# Side-chain swaps in a minibinder for the DjlA N-terminal domain-containing protein

The starting design is a 71-residue minibinder with three helices, set against a largely hydrophobic, helical stretch near its target's N terminus. The target is a co-chaperone DjlA N-terminal domain-containing protein from Campylobacterales. Every structure and every verdict on binding here comes from computation, not experiment.

Target sequence: MRMKKLKIWFLTFFRDLFLYHNSSLEFRAKLFAAIIGANKHVDSCEKELLNQVAREIYPDDEARADVFVMTTIEYVTKIIQHNGLDLNELILAIDAELRDVKRFCEKVDIEKLRRFLVCSEDDEETQLIQQRILEFLENEVKNFSKL

Starting binder: SVKGLSDEELERRWREAAEFFRKNGVSEKDLRLYRASIDNAKSRRIRNDYYQAIFDLYEKFRKLEEEEDDD

This is the structural model for those sequences.
Amino acid sequence: MRMKKLKIWFLTFFRDLFLYHNSSLEFRAKLFAAIIGANKHVDSCEKELLNQVAREIYPDDEARADVFVMTTIEYVTKIIQHNGLDLNELILAIDAELRDVKRFCEKVDIEKLRRFLVCSEDDEETQLIQQRILEFLENEVKNFSKL
Amino acid sequence: SVKGLSDEELERRWREAAEFFRKNGVSEKDLRLYRASIDNAKSRRIRNDYYQAIFDLYEKFRKLEEEEDDD
């Protein structure tokens, strides 16, 4: 029984170590989790697009692309299931990181984030929230890049 | 500690640890991802962190397996 859980321990352990050494990847995952997590659910549309975007961000590094997708989905799952993270907390964390780590402004790709709105075309409330998040990010990048 | 170990010794210990995890249900994909993190590490320090971490985890679970076999 305990040995059947070794796979879960290994994946959790590996992810934590990898994210410790790849802070830009974790920050990007938070950005996409904020946009995707505005939705009440994650469908094949979001999952397929996230995998595509991951390969665009990390075109020659399948390991980083895979970890980025997994990390993003974990954040989104916590938000949707109300399990230790809410969307406002994530947005505050993103804001704090933009303020504290100036190079992260360069990691905010508004055009890649905006693409996820196609997955919520039928949900006006979700799109409103997603647009407010995009406007927030644009303003914060503008404000922190001047400093 | 992995500091001071030759590349040959690191590789030998990696193989031992990876075989243990494989036998205990960790997929080849997950092991390959971990190996890629070692191979693609941007510094020797980061590489050694990955080696040290998996060797410590192996030792922990090796002891747990031995205790359950005595049951």

The binder's Phe21, Val26, Asp30, Leu31, Tyr34 and Ile54 surround target Phe10. Along helix 3, binder Tyr50 lies against target Phe14, Leu17, Phe18 and His21, while binder Phe61 covers target Leu6 and Trp9. Binder Asp49 hydrogen-bonds to target His21, and binder Glu68 forms a salt bridge with target Arg2.

Each step makes one or more swaps in the binder and is compared with the current lead, the best design so far.

## Step 1: p.Leu64Ile

What happens when a leucine late in helix 3 becomes its isomer? The swap is computed to be favorable and is kept. Leu64 has no lasting contact, whereas Ile64 meets target Met1, Arg2 and Met3, perhaps because its branching suits that flexible end. Binder Glu65 also reaches target Met3, though binder Tyr50 leaves target Phe14.

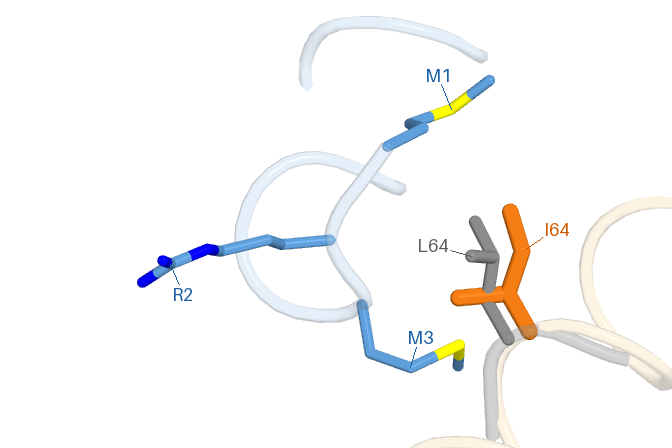
Close-up of p.Leu64Ile by target Met1, Arg2 and Met3, with the old side chain gray, the new one orange and target residues blue. Each close-up shows one of several predicted models, with close polar atoms joined by dashes; the text follows the consensus of the predictions, so the two can differ.

## Step 2: p.Leu57Gln

How does glutamine fare midway along helix 3? It is computed to be strongly unfavorable, so the lead stands. Leu57 rests against target Phe10 and Phe13, but the variant has no reliable placement. An amide may cover these rings less well in this particular setting.

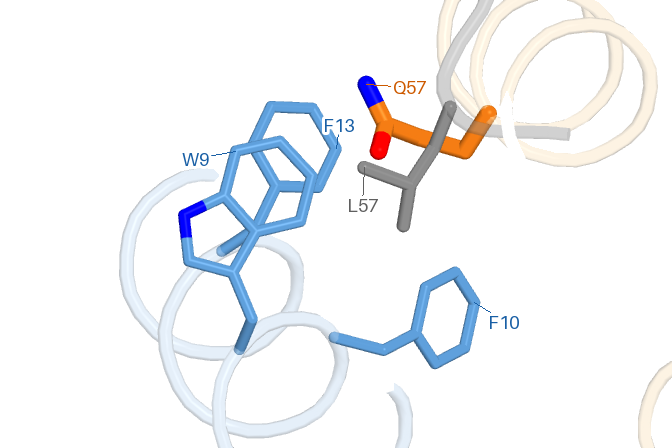
Close-up of p.Leu57Gln with target Trp9, Phe10 and Phe13.

## Step 3: p.Val26Ile + p.Ser37Ala + p.Arg62Lys + p.Glu65Ala

What comes of swaps spread over the first loop and helices 2 and 3? The set is computed to be favorable and becomes the current lead.

Val26 touches only target Phe10, while the longer Ile26 also reaches Leu6 and Lys7. Ala37 keeps serine's contact with target Phe18 and adds Phe14. Ala65 stays on target Met3, and position 62 has no steady partner either way. Binder Asn40 gains target Asp61 and a backbone hydrogen bond to target Arg64, while binder Tyr34 loses target Phe13. Wider nonpolar coverage may explain the gain, but no swap can be singled out.

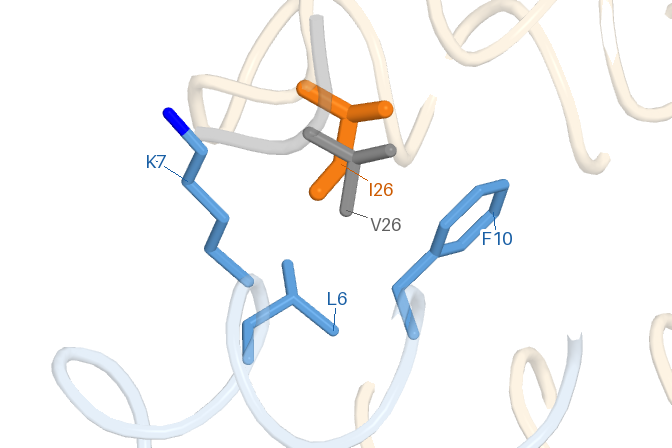
Close-up of p.Val26Ile with target Leu6, Lys7 and Phe10.

## Step 4: p.Asp30Ala + p.Tyr34Leu + p.Asp49Lys + p.Tyr51Leu

And if helices 2 and 3 each trade away an aspartate and a tyrosine? This is computed to be highly unfavorable and is dropped. In the lead, Asp30 touches target Leu11, Tyr34 spans target Phe10 and Phe14, Asp49 hydrogen-bonds to target His21, and Tyr51 has no regular partner. The variant cannot be placed with confidence. Losing the Tyr34 ring or the Asp49 bond could each contribute.

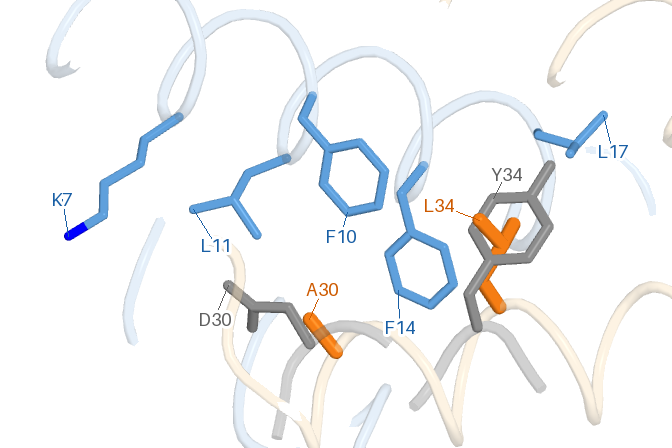
Close-up of p.Tyr34Leu + p.Asp30Ala with target Lys7, Phe10, Leu11, Phe14 and Leu17.

## Step 5: p.Leu57Gln

What does glutamine at 57 do in the updated lead? Again it is computed to be strongly unfavorable, and leucine stays. Leu57 now lies against target Trp9 and Phe10, and replacing it leaves the binding pose uncertain. These surroundings also seem to suit the nonpolar side chain better.

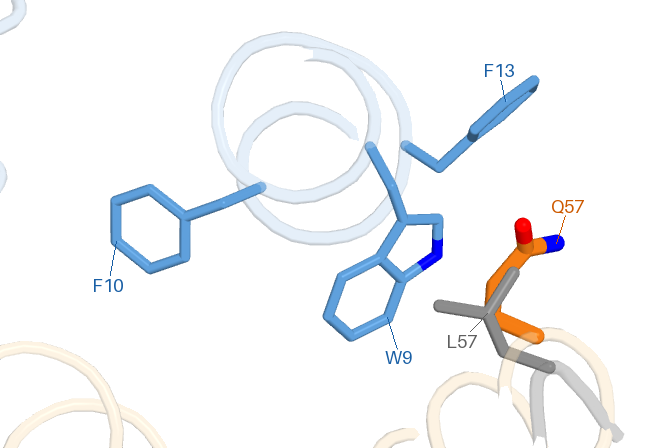
Close-up of p.Leu57Gln beside target Trp9, Phe10 and Phe13.

## Step 6: p.Lys42Asp + p.Ile54Met

What follows a charge reversal in the second loop plus a methionine in helix 3? The pair is computed to be favorable and carries forward. Lys42 holds a positive charge near the positive target Arg64, whereas Asp42 forms a salt bridge with it. Met54 touches target Phe10, as isoleucine does. Turning repulsion into attraction is a plausible reason, although this step cannot separate the swaps.

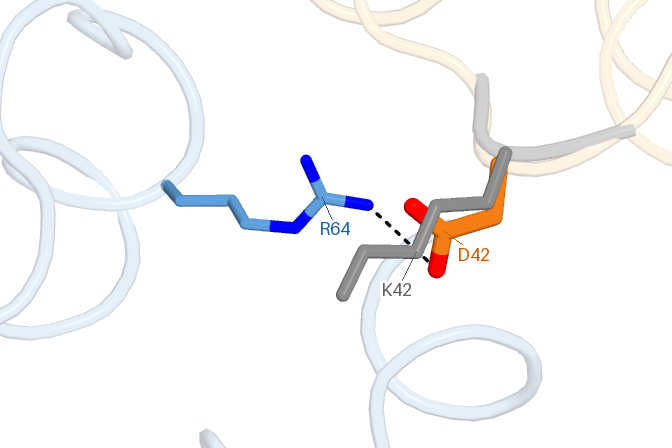
Close-up of p.Lys42Asp with target Arg64.

## Step 7: p.Phe21Tyr + p.Phe61Asp

How does the binder respond when phenylalanines in helices 1 and 3 become more polar? The result is computed to be very unfavorable, leaving the lead unchanged. Phe21 covers target Leu6 and Phe10, and Phe61 nestles among target Met1, Met3, Lys5, Leu6 and Trp9. No dependable pose emerges for the variant. Burying an aspartate in such an oily patch would be costly, and the tyrosine hydroxyl may add to that.

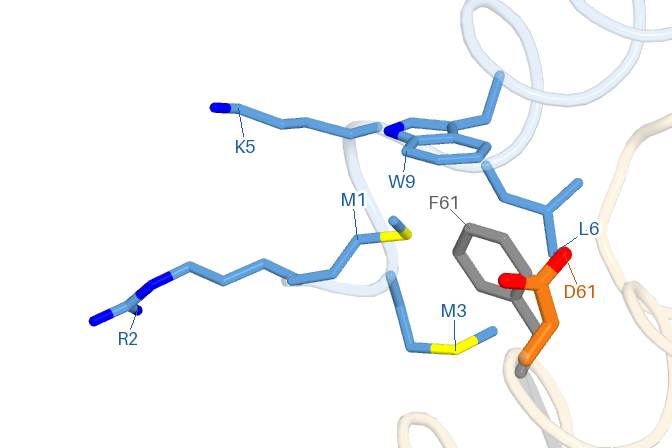
Close-up of p.Phe61Asp, overlaid on the earlier design's pose, with target Met1, Met3, Leu6 and Trp9.

## Step 8: p.Asp42Asn

What if the loop aspartate becomes its neutral amide? That is computed to be unfavorable, so Asp42 remains. Its salt bridge with target Arg64 gives way to a hydrogen bond from Asn42. Since the two side chains are similar in shape, the charge itself appears to help.

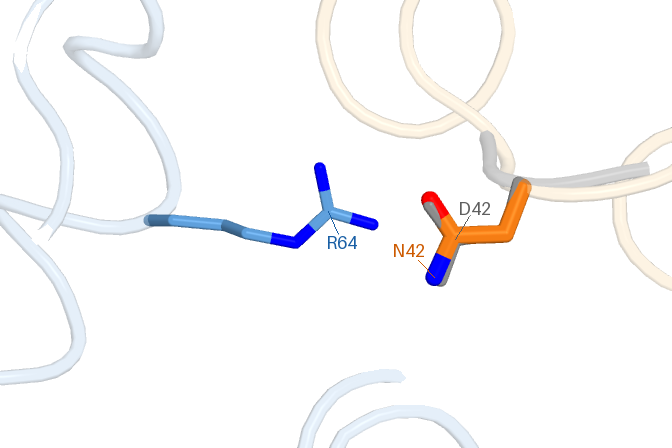
Close-up of p.Asp42Asn with target Arg64.

## Step 9: p.Ala53Gly + p.Leu57Gln

How do glycine and glutamine fare one turn apart in helix 3? Together they are computed to be favorable, giving a new lead.

Ala53 rests on target Phe13, which Gly53 only grazes. Leu57 touches target Phe10, while Gln57 reaches both Phe10 and Phe13. Binder Tyr50 gains a hydrogen bond to target Asn22, and binder Glu68 gains one to the backbone of target Arg2. Contacts from binder Leu31 to target Phe10 and from binder Phe61 to target Lys5 disappear.

Glycine may make room for glutamine to lie along the rings. However, Asp42 and Met54 have also arrived since glutamine was last tried, so its change of fortune cannot be assigned to Gly53 alone.

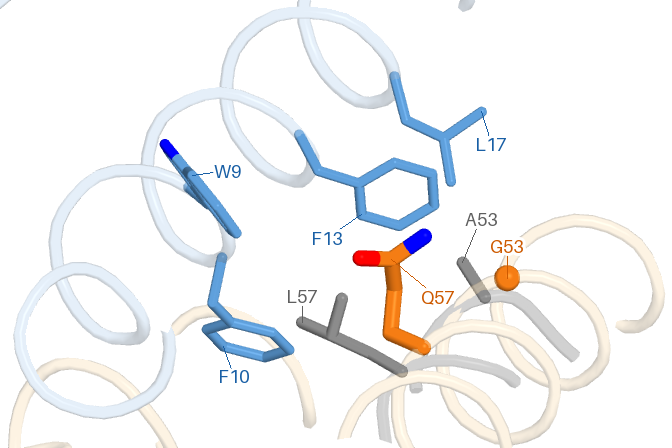
Close-up of p.Leu57Gln + p.Ala53Gly with target Trp9, Phe10, Phe13 and Leu17.

## Step 10: p.Asp49Tyr + p.Glu68Trp

What happens when acids near both ends of helix 3 turn aromatic? The pair is computed to be strongly unfavorable and is discarded. Asp49 hydrogen-bonds to target His21, and Glu68 to the backbone of target Arg2 and Met3. The variant finds no convincing position, possibly because bulky rings cannot reproduce those carboxylate bonds.

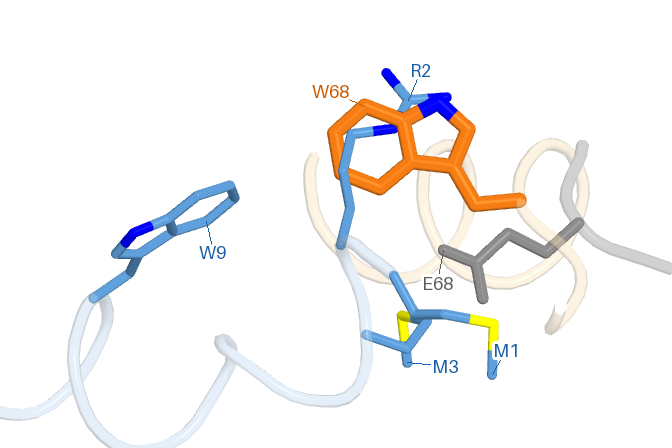
Close-up of p.Glu68Trp, overlaid on the earlier design's pose, with target Met1, Arg2, Met3 and Trp9.

## Step 11: p.Asn24Ala + p.Lys29Leu + p.Phe61Tyr + p.Glu68Tyr

What about swaps in all three helices? These are computed to be highly unfavorable, and none is kept. In the lead, Asn24 touches target Met3, Lys29 brushes target Asp66, Phe61 covers target Leu6 and Trp9, and Glu68 holds the target's N-terminal backbone. The variant's placement is unreliable. Losing Glu68 is a suspect shared with the previous step, but any of the others could matter.

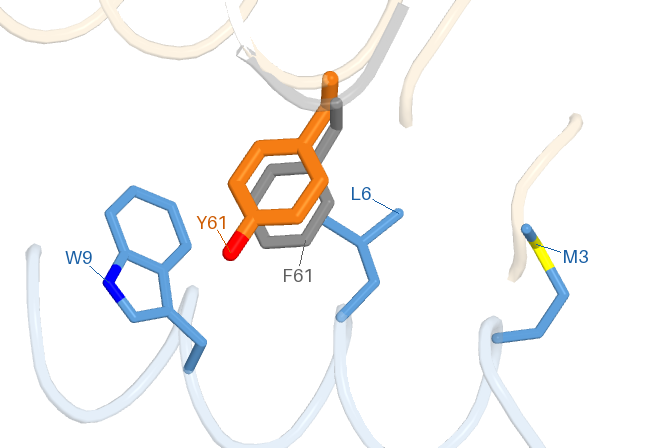
Close-up of p.Phe61Tyr with target Met3, Leu6 and Trp9.

## Step 12: p.Tyr50Lys + p.Gln57Arg

How do two positive charges fare in helix 3? They are computed to be very unfavorable, and the lead holds. Tyr50 lies against target Leu17, Phe18 and His21 and bonds to Asn22, while Gln57 meets target Phe10 and Phe13. The variant has no trustworthy pose. These mostly nonpolar surfaces probably offer too little to offset stripping water from charged groups.

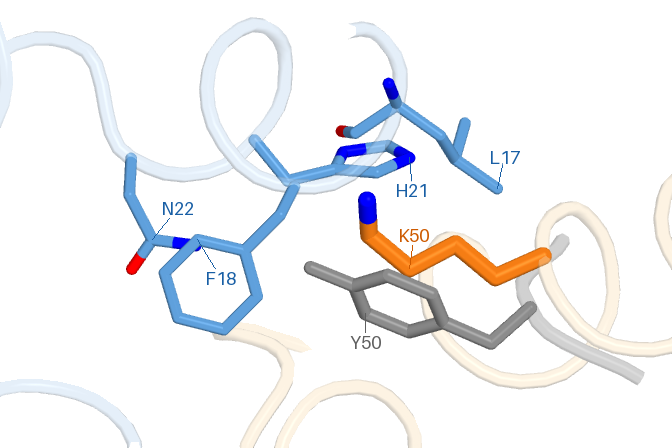
Close-up of p.Tyr50Lys, overlaid on the earlier design's pose, with target Leu17, Phe18, His21 and Asn22.

## Step 13: p.Ile38Val + p.Arg45Phe

What results from trimming a helix 2 isoleucine and adding a ring early in helix 3? The outcome is computed to be strongly unfavorable, so both are rejected. Ile38 has no steady target contact and Arg45 only skims target His21, yet the variant cannot be reliably placed. The contacts do not explain this.

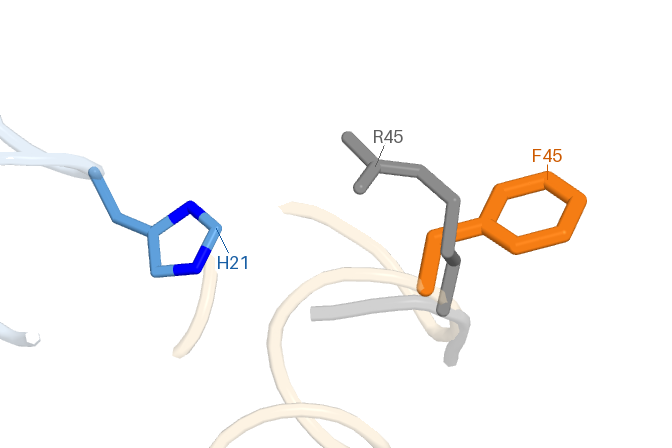
Close-up of p.Arg45Phe with target His21.

## Step 14: p.Tyr50Ile

What does isoleucine do at position 50 of helix 3? This lone swap is computed to be highly unfavorable, and tyrosine stays. With the ring gone from target Leu17, Phe18 and His21, and the hydroxyl from target Asn22, no clear pose remains. Hydrophobicity alone seems insufficient: neither isoleucine nor the earlier lysine offers a flat ring with a polar tip.

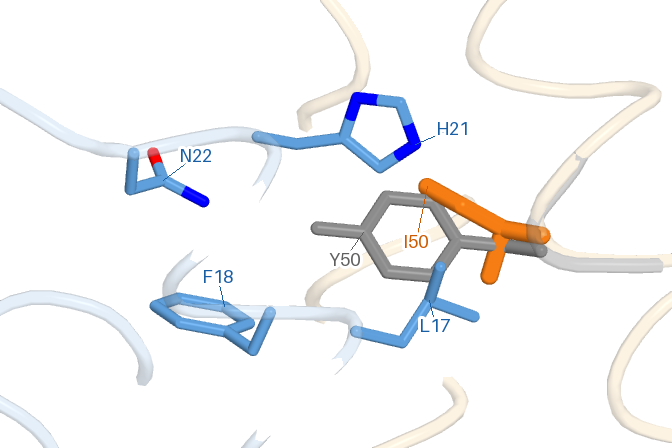
Close-up of p.Tyr50Ile, overlaid on the earlier design's pose, with target Leu17, Phe18, His21 and Asn22.

## Step 15: p.Phe21Met + p.Met54Leu

What if nonpolar residues in helices 1 and 3 are exchanged for other nonpolar ones? The exchange is computed to be unfavorable and is not adopted. Met21 keeps target Phe10 but loses phenylalanine's contact with target Leu6. Leu54 still touches target Phe10. Farther off, binder Ile64 leaves target Met3 and binder Glu68 loses its backbone bonds, suggesting a looser hold on the target's N terminus.

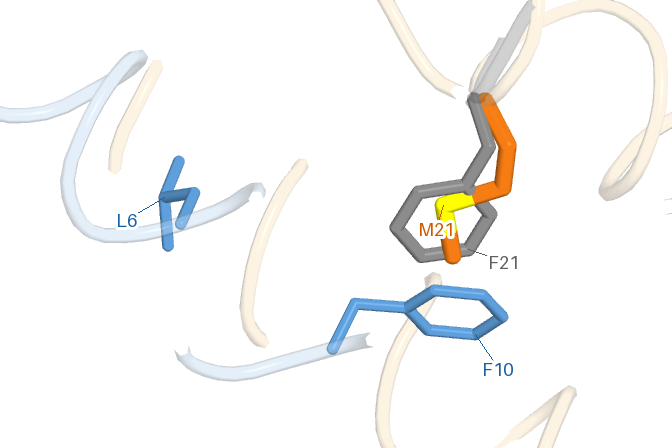
Close-up of p.Phe21Met with target Leu6 and Phe10.

## Step 16: p.Gln57His + p.Glu68Asp

How do a histidine and a shorter acid fare in helix 3? They are computed to be strongly unfavorable, so the lead is retained. His57 keeps target Phe13 but trades Phe10 for Trp9. Asp68 merely grazes target Met1, perhaps too short for glutamate's backbone bonds. Binder Asn40 and Tyr50 also lose their hydrogen bonds to target Arg64 and Asn22, and binder Ile64 slips off target Met3.

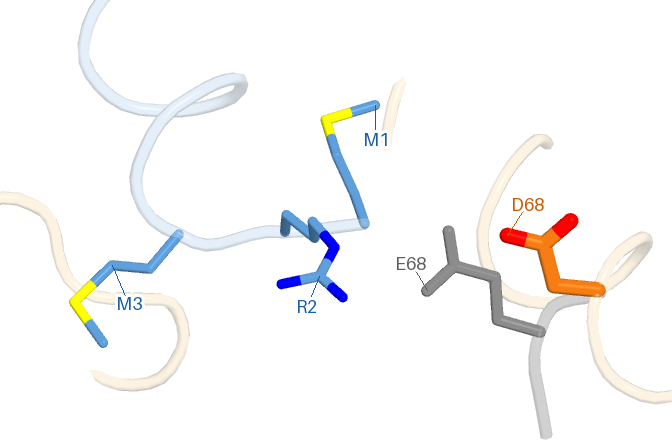
Close-up of p.Glu68Asp with target Met1, Arg2 and Met3.

## Step 17: p.Leu33Val + p.Asn40Arg

What comes of one smaller and one larger side chain in helix 2? The combination is computed to be very unfavorable and is set aside. Val33 keeps target Phe14 and Ala63 but loses Asp66. Arg40 forms a salt bridge with target Asp61 and bonds to the backbone of target Asp60, while Asn40's backbone bond to target Arg64 is gone. Binder Tyr50 gains target Phe14. The contacts explain so large a drop poorly, and a new salt bridge clearly guarantees nothing.

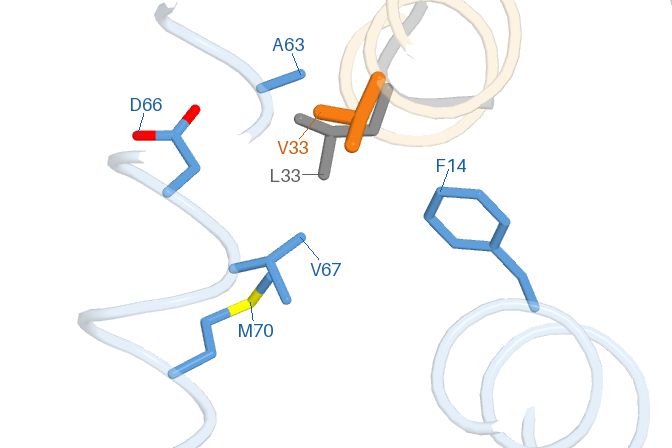
Close-up of p.Leu33Val with target Phe14, Ala63, Asp66, Val67 and Met70.

## Step 18: p.Phe61Met + p.Glu68Asp

How does the shorter acid fare alongside a methionine in helix 3? This pairing is computed to be highly unfavorable and is not kept. Met61 still meets target Leu6 and Trp9, as phenylalanine does. Asp68, however, keeps none of glutamate's contacts, and binder Ile64 and Ala65 both lose target Met3. The echo of step 16 suggests that glutamate's length matters, though it is never changed alone.

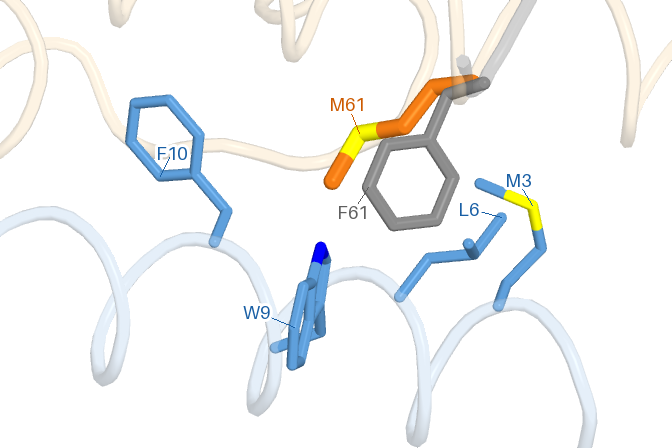
Close-up of p.Phe61Met with target Met3, Leu6, Trp9 and Phe10.

## The resulting design

The best design is the lead from step 9, which also carries the swaps from steps 1, 3 and 6. It is computed to be far more favorable than the start, with a confidently predicted interface.

Final binder: SVKGLSDEELERRWREAAEFFRKNGISEKDLRLYRAAIDNADSRRIRNDYYQGMFDQYEKFKKIAEEEDDD

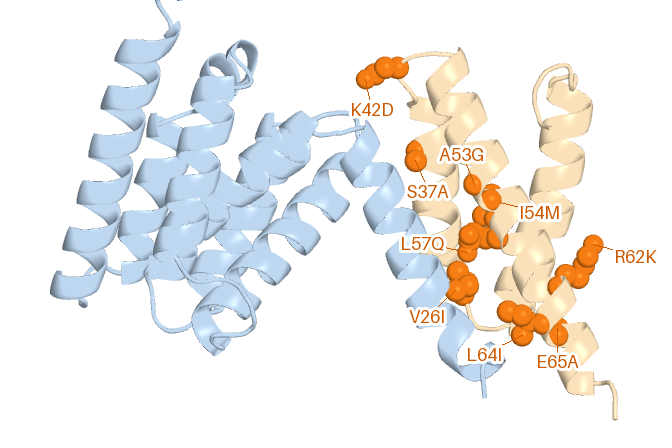
The whole final complex, with the target pale blue, the binder pale orange and side chains that differ from the start as orange spheres.

## What this target wants from a binder

The predictions favor broad nonpolar coverage of target Leu6, Trp9, Phe10, Phe14 and Phe18. The binder supplies it with rings at Phe21, Tyr34 and Phe61 and with aliphatic side chains at Ile26, Leu33, Ala37 and Met54. Binder Ile64 and Ala65 extend it to target Met3.

Single swaps give the clearest evidence, favoring isoleucine over leucine at binder position 64, tyrosine over isoleucine at 50, and aspartate over asparagine at 42, opposite target Arg64. Combined swaps also suggest keeping binder Asp49 for target His21, binder Asn40 for target Asp61 and Arg64, and a full-length glutamate at 68 for the target's N-terminal backbone. Position 57 depends on its surroundings: glutamine is favored only in the design that also has Gly53, Met54 and Asp42.

The predictions argue against a positive charge facing target Arg64, new charges at binder positions 50, 57 or 61, and aromatic or shorter replacements for binder Glu68. They also urge caution with residues that scarcely meet the target, since changing those can still cost the predicted pose.